Biochemist: The target is an ABM domain-containing protein from Actinomycetota: MSKITLIAKLTAAEGKNDELETVLQGVCDASVEEDGLEIYSAHRANDQDGVYYFFEMYQDGEALAIHGKGDGMKAAMGKFGGLLAGAPEITLMTPLAAKGLDI

The starting design is a 76-residue minibinder: DDDANFVYFFSLEELRKYVHNKLIFLSVNFVADLKSGLSLYTIKFELGGQPFSALVEAKSARQAERKLREFIERQR

Modelled complex:
């Protein structure tokens, strides 16, 4: 059973950086309750104003499906709808090698 | 229910801005098998040049594409 990793690129709508960061903090704080969600971290892109990256690691496909269908994620997607310049850009990946991740 | 078979990485409000445009599939890839006997597929697609991503629970990639097409039609 292979773990699943995901990078999501989010771009804030003009003037929405602070509001988006608040929502990102909230979804990360809420994620601590999800057993199959092993890594969930938000990052500010240093060289692109208003651009943020999520790095996510899931125990398996079941955990990813549970997270994506959860009430917390649905509420977050609703909040993102007014704060993003476009839909998040998603890249799904299979872990290859790591230091600091239990792959 | 279509929402039960989808994990979508967008708000419906954002999708609906572009939903009347032609649906273009960019990729459909297998992700994992599920306990239900279905598989999880990632779909990248465009509407009006805007990229979107979703995960679809389906028996096959072809069924995942059909489910997404039907979902988009219901948003129109």
């Amino acid at each position: 059973m292979s773990k699943i990793t995901l990078i999501a690129k989010l771009t804030a709508a003009e003037g929405k950086n602070d509001e988006l960061e608040t929502v990102l903090q909230g979804v990360c704080d809420a994620s601590v309750e999800e057993d199959g969600l092993e890594i969930y971290s938000a990052h500010r892109a240093n060289d692109q104003d208003g651009v943020y990256y999520f790095f996510e690691m899931y125990q398996d496909g079941e955990a990813l499906a549970i997270h994506g269908k959860g009430d917390g994620m649905k509420a977050a997607m609703g909040k993102f709808g007014g704060l993003l310049a476009g839909a998040p850009e998603i890249t799904l990946m299979t872990p290859l090698a790591a230091k600091g991740l239990d792959i | 229910d279509d929402d039960a078979n989808f994990v979508y990485f967008f708000s419906l409000e954002e999708l609906r801005k572009y939903v009347h445009n032609k649906l273009i599939f960019l990729s459909v890839n297998f992700v994992a098998d599920l306990k239900s006997g279905l598989s999880l597929y990632t779909i990248k697609f465009e509407l009006g040049g805007q990229p979107f991503s979703a995960l679809v629970e389906a028996k096959s990639a072809r069924q995942a594409e059909r489910k997404l097409r039907e979902f988009i039609e219901r948003q129109r």

Where do they meet?

Structural biologist: The binder's strands and loops cover the target's helix residues Gly61, Glu62 and Leu64, strand residues Leu6, Ile90 and Leu92, and loop residues Lys69 and Ala87. Every structure and outcome here is computed, with no experimental measurement behind it.

Biochemist: Call the best design so far the baseline. How does the first trial, valine in place of Ser11 and leucine in place of Ala32, compare?

Structural biologist: It probably underperforms the baseline. Both original residues only graze the target, whereas Val11 rests against target Met77 and Phe80, and Leu32 against target Ile4 and Gly61. Extra hydrophobic contact need not improve the fit, though this trial cannot separate the mutations.

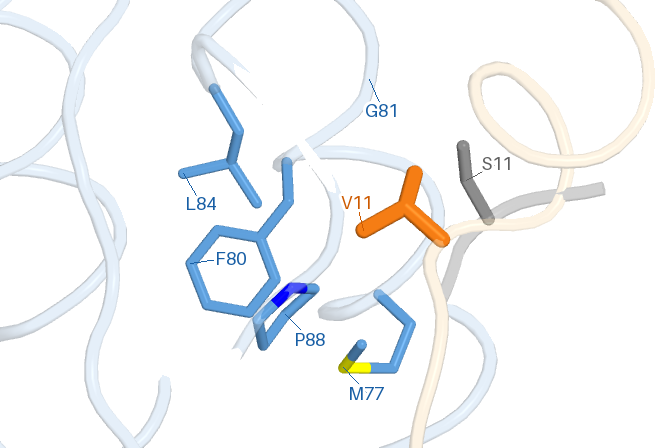
Valine (orange) in place of Ser11 (gray), with target Met77 and Phe80 (blue). Here and below, any dashes link polar atoms that lie close in one sampled model; the text goes by what most predictions agree on, which may be fewer bonds.

Biochemist: With phenylalanine in place of Ser11 and arginine in place of Lys44, would binding get stronger?

Structural biologist: No, predicted binding stays about the same. Phe11 reaches target Met77, Phe80, Leu84 and Pro88. Arg44 keeps lysine's hydrogen bond to the target's Ile90 backbone and adds one to Thr91. The added contacts bring no net benefit, so neither mutation is kept.

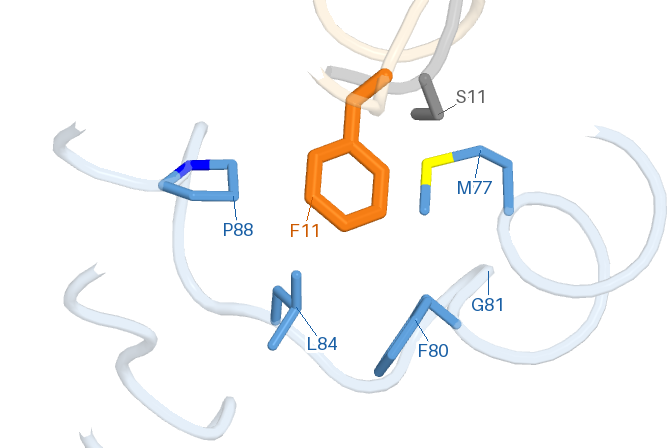
Phenylalanine in place of Ser11, with target Met77, Phe80, Leu84 and Pro88.

Biochemist: How do you rate aspartate in place of Glu14?

Structural biologist: Neutral, most likely. Either acid only skims the target around Gly81, so shortening it presumably changes little.

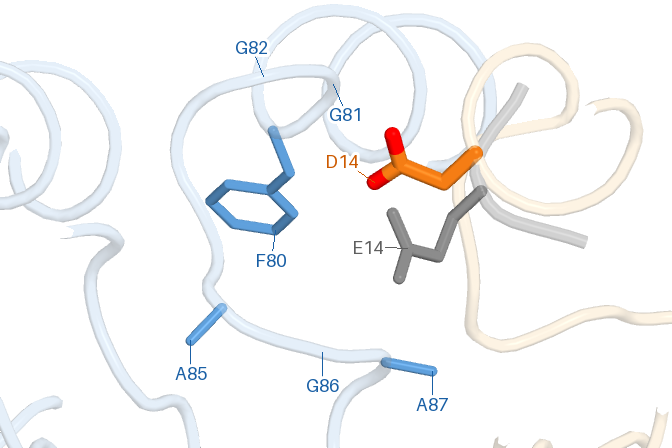
Aspartate in place of Glu14, with target Phe80, Gly81 and Gly82.

Biochemist: Which way does tyrosine in place of Phe9 push binding?

Structural biologist: It is predicted to stay put. The ring remains on target Ile90 and trades Leu6 for Met73, suggesting that either aromatic fits.

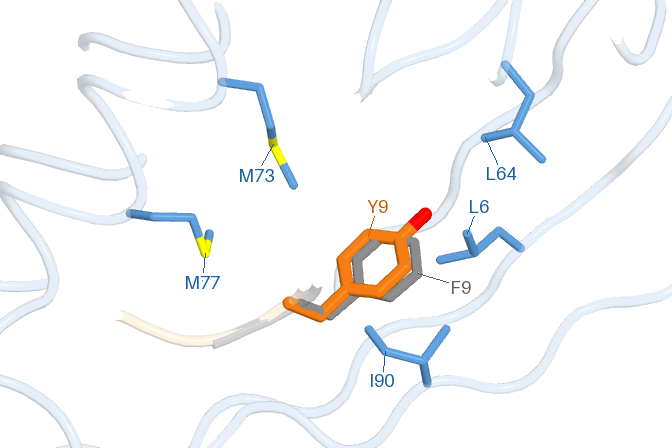
Tyrosine in place of Phe9, with target Leu6, Met73 and Ile90.

Biochemist: Would methionine in place of Glu14 and serine in place of Thr42 compromise the hold?

Structural biologist: Unlikely; it would probably tighten. Met14 lies across target Leu84, Gly86 and Ala87, while Ser42 loses most of threonine's contact with target Leu92. A flexible, nonpolar chain plausibly suits that uncharged loop, but the gain belongs to the pair. Both enter the baseline.

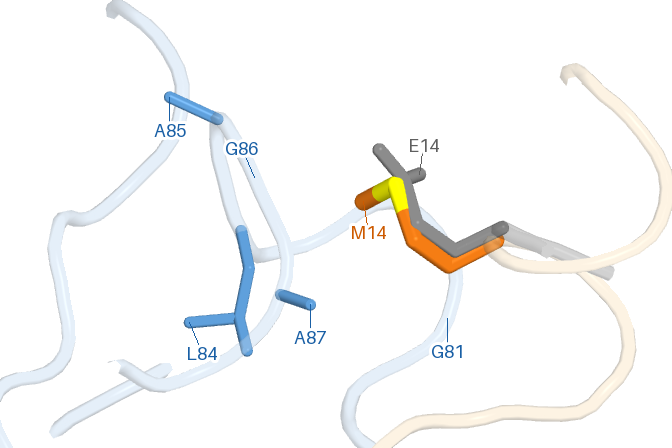
Methionine in place of Glu14, with target Leu84, Gly86 and Ala87.

Biochemist: How would binding shift with serine in place of Val7?

Structural biologist: It would probably strengthen. Valine sits against target Ala65 and Gly68; serine keeps the Gly68 contact and hydrogen-bonds to the target backbone at Gly68 and Lys69. A small hydroxyl seems well suited to that accessible backbone, and Ser7 is carried forward.

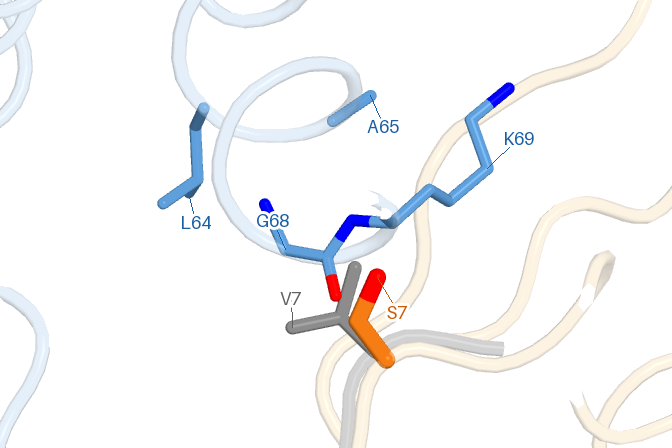
Serine in place of Val7, with target Ala65, Gly68 and Lys69.

Biochemist: How does a trial of isoleucine in place of both Tyr8 and Phe9 compare?

Structural biologist: It probably falls below the baseline. Position 8 loses its faint contact with target Met73 and Met77. Position 9 keeps target Ile90 but loses Leu6 and Met73. Isoleucine may lack a ring's reach, though either mutation could be responsible.

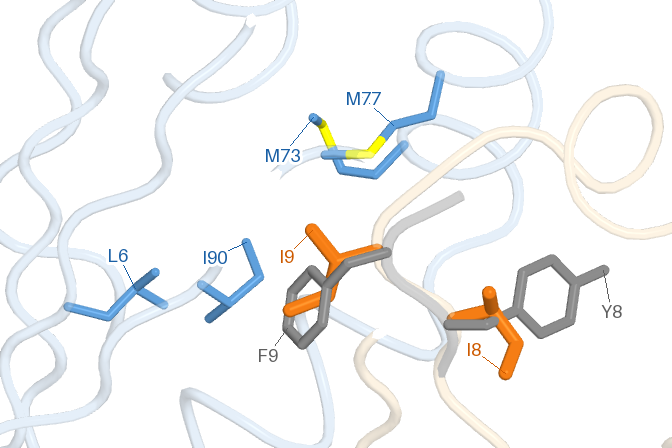
Isoleucine in place of both Tyr8 and Phe9, with target Leu6, Met73, Met77 and Ile90.

Biochemist: Would proline in place of Tyr8 strengthen binding?

Structural biologist: Yes, that is the prediction, and Pro8 joins the baseline. The contacts don't explain it: proline has no steady partner, Ser7 loses its bond to the target's Lys69 backbone, and Phe9 leaves target Leu6. Proline's rigidity might favor a useful backbone shape.

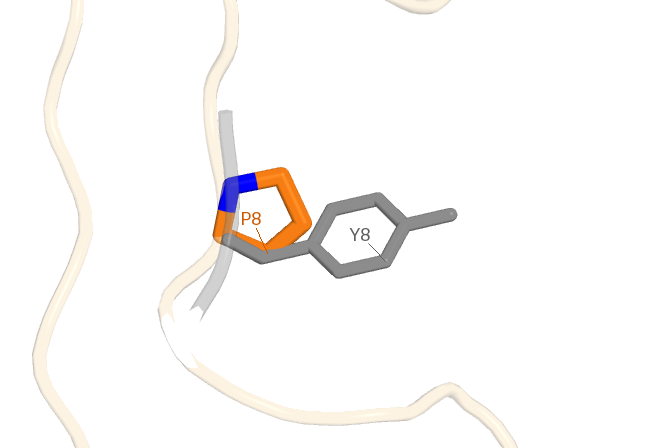
Proline in place of Tyr8, with no target residue near enough to draw.

Biochemist: What is your rating for arginine in place of Leu40?

Structural biologist: Very harmful, most likely. Leucine nestles against target Leu64 and Ala65, a nonpolar patch that presumably accommodates a long, charged chain poorly. The mutant complex cannot be modelled reliably, so arginine's contacts are unknown.

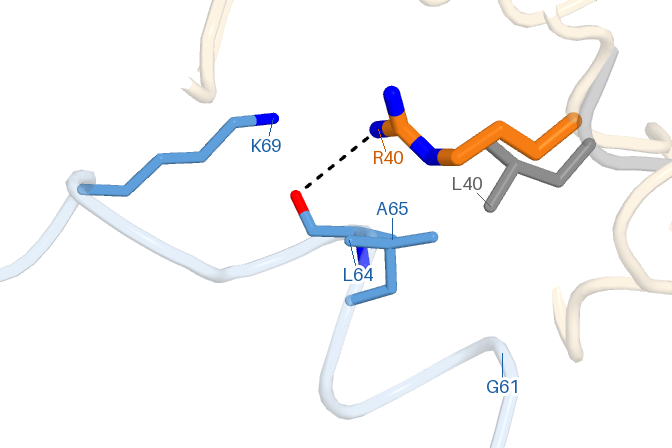
Arginine in place of Leu40, with target Leu64 and Ala65.

Biochemist: In which direction does histidine in place of Phe10 move binding?

Structural biologist: Sharply downward, as predicted. Phenylalanine only brushes target Ala87, and histidine lightly meets target Met77, Ala87 and Pro88. Elsewhere, binder Ala4 loses its backbone hydrogen bond to target Lys69. Phe10 may help position the binder's own loop.

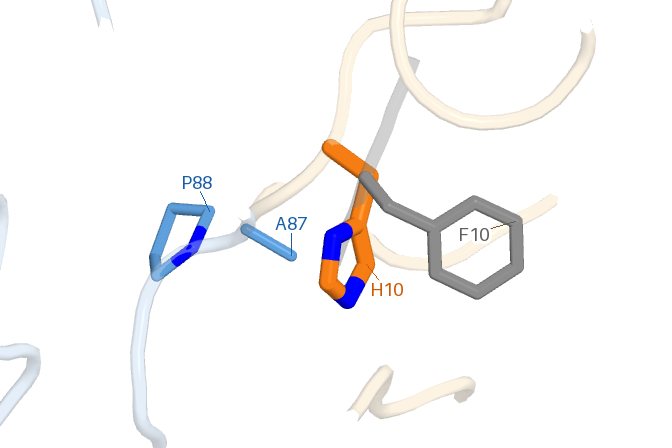
Histidine in place of Phe10, with target Ala87 and Pro88.

Biochemist: Would tryptophan in place of Glu13 and histidine in place of Leu34 compromise the hold?

Structural biologist: Yes, probably severely. Trp13 settles closer on target Gly81 and Gly82, and His34 hydrogen-bonds to target Glu62 but leaves Gly61. Binder Lys35 loses its packing and backbone bond with Glu62, and binder Leu40 shifts from target Leu64 to Gly61. That disturbance along the helix may outweigh the new contacts.

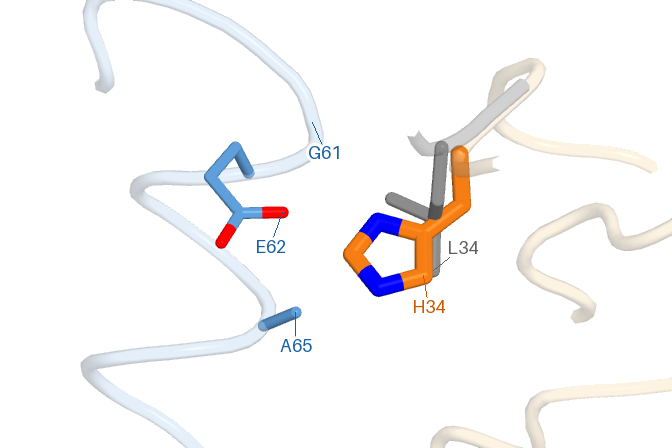
Histidine in place of Leu34, with target Gly61, Glu62 and Ala65.

Biochemist: How would binding respond to tyrosine in place of Phe9 and glutamate in place of Met14?

Structural biologist: It would likely weaken. Tyr9 keeps target Ile90 and adds Met73, but Glu14 gives up methionine's contacts with target Leu84, Gly86 and Ala87. Since tyrosine alone looks neutral on an earlier baseline, losing methionine is the likelier cause.

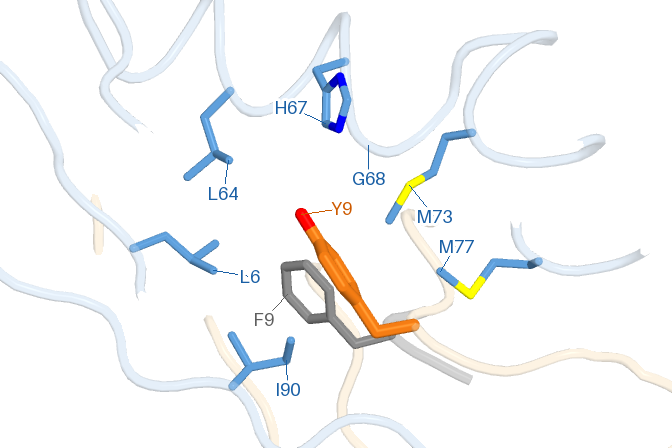
Tyrosine in place of Phe9, with target Met73 and Ile90.

Biochemist: How does leucine in place of Ala32 fare by itself?

Structural biologist: It probably falls far short of the baseline. Alanine just grazes target Gly61; leucine presses on target Ile4 and Gly61, while binder Leu40 loses target Ala65. The bulk may wedge the surfaces apart, which also fits the first trial.

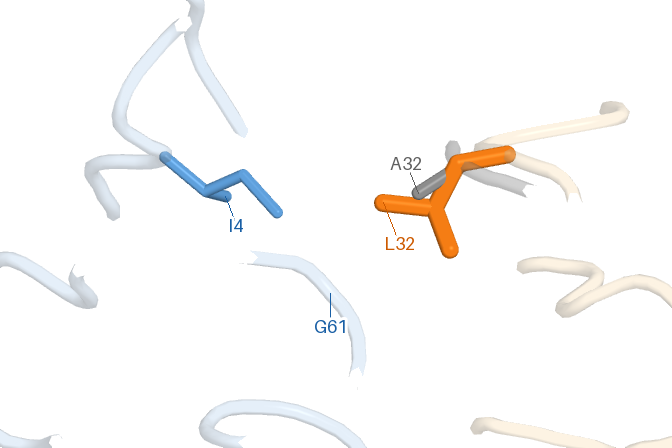
Leucine in place of Ala32, with target Ile4 and Gly61.

Biochemist: Would binding get stronger with tryptophan in place of Ala4?

Structural biologist: No, it is expected to weaken. The backbone hydrogen bond to target Lys69 persists and the large ring gains no partner, so the contacts leave the decline unexplained.

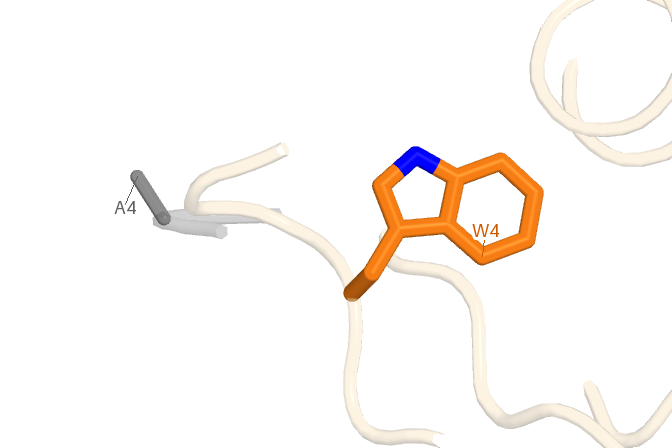
Tryptophan in place of Ala4, with the old binder overlaid on the new pose and no target residue near enough to draw.

Biochemist: How do you rate valine in place of Phe10 with histidine in place of Gln50?

Structural biologist: Most likely very harmful. Val10 sits closer on target Ala87, but binder Met14 loses that partner, and His50 lacks glutamine's light contact with target Gly86 and Ala87. This fits a supporting role for Phe10, although His50 could contribute.

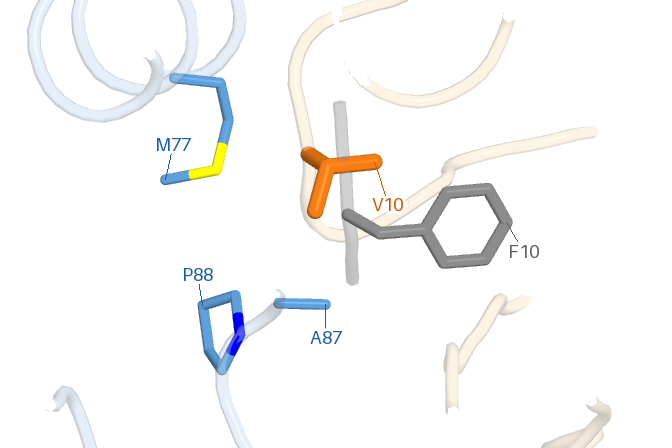
Valine in place of Phe10, with target Met77, Ala87 and Pro88.

Biochemist: Where does asparagine in place of Leu34 push binding?

Structural biologist: Steeply downward, in the prediction. Asparagine keeps target Glu62 but loses Gly61, as histidine does. Glycine leaves a flat spot on the helix, which nonpolar leucine seems to cover better than either polar replacement.

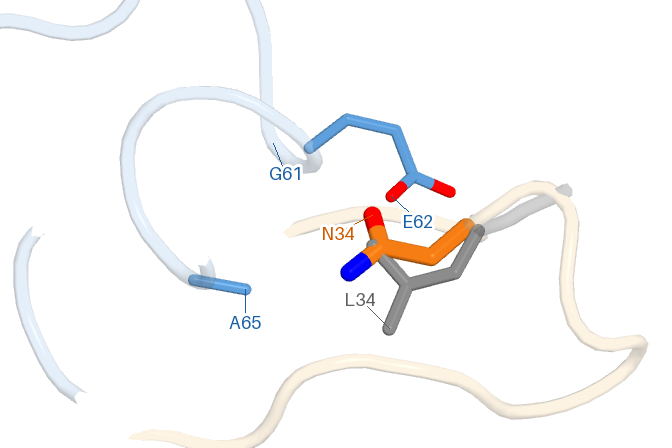
Asparagine in place of Leu34, with target Gly61, Glu62 and Ala65.

Biochemist: Which design comes out best overall?

Structural biologist: The one carrying Ser7, Pro8, Met14 and Ser42, which has a confidently modelled interface and is predicted to bind far better than the start: DDDANFSPFFSLEMLRKYVHNKLIFLSVNFVADLKSGLSLYSIKFELGGQPFSALVEAKSARQAERKLREFIERQR

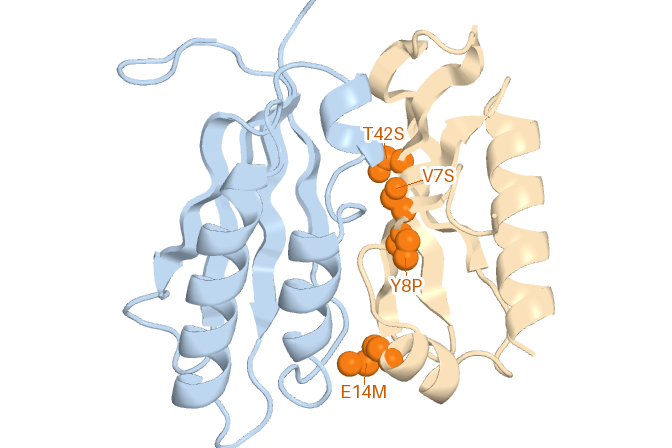
The final complex, with the target pale blue, the binder pale orange and the mutated side chains as orange spheres.

Biochemist: What does this target want from a binder?

Structural biologist: The predictions favor nonpolar cover for its helix: binder Leu34 on target Gly61 and Glu62, Leu40 on Leu64 and Ala65, and Leu55 on Leu64. They also favor methionine at binder position 14 against the loop around Ala87, an aromatic at 9 against Ile90, and a small hydroxyl at 7, which in the final model hydrogen-bonds to target Lys69 and the Ala65 backbone. Binder Pro8 and Phe10 are preferred despite little direct contact.

Binder Ala4, Lys35 and Lys44 supply hydrogen bonds to target Lys69, Glu62 and Ile90, respectively. Binder Phe52 and Ser53 rest on target Ala87 and Ile90, though, like Lys35 and Leu55, they are never varied.

On the binder, the predictions argue against bulk at 4 and 32, polar replacements at 34, arginine at 40, returning to glutamate at 14, and giving up Phe10.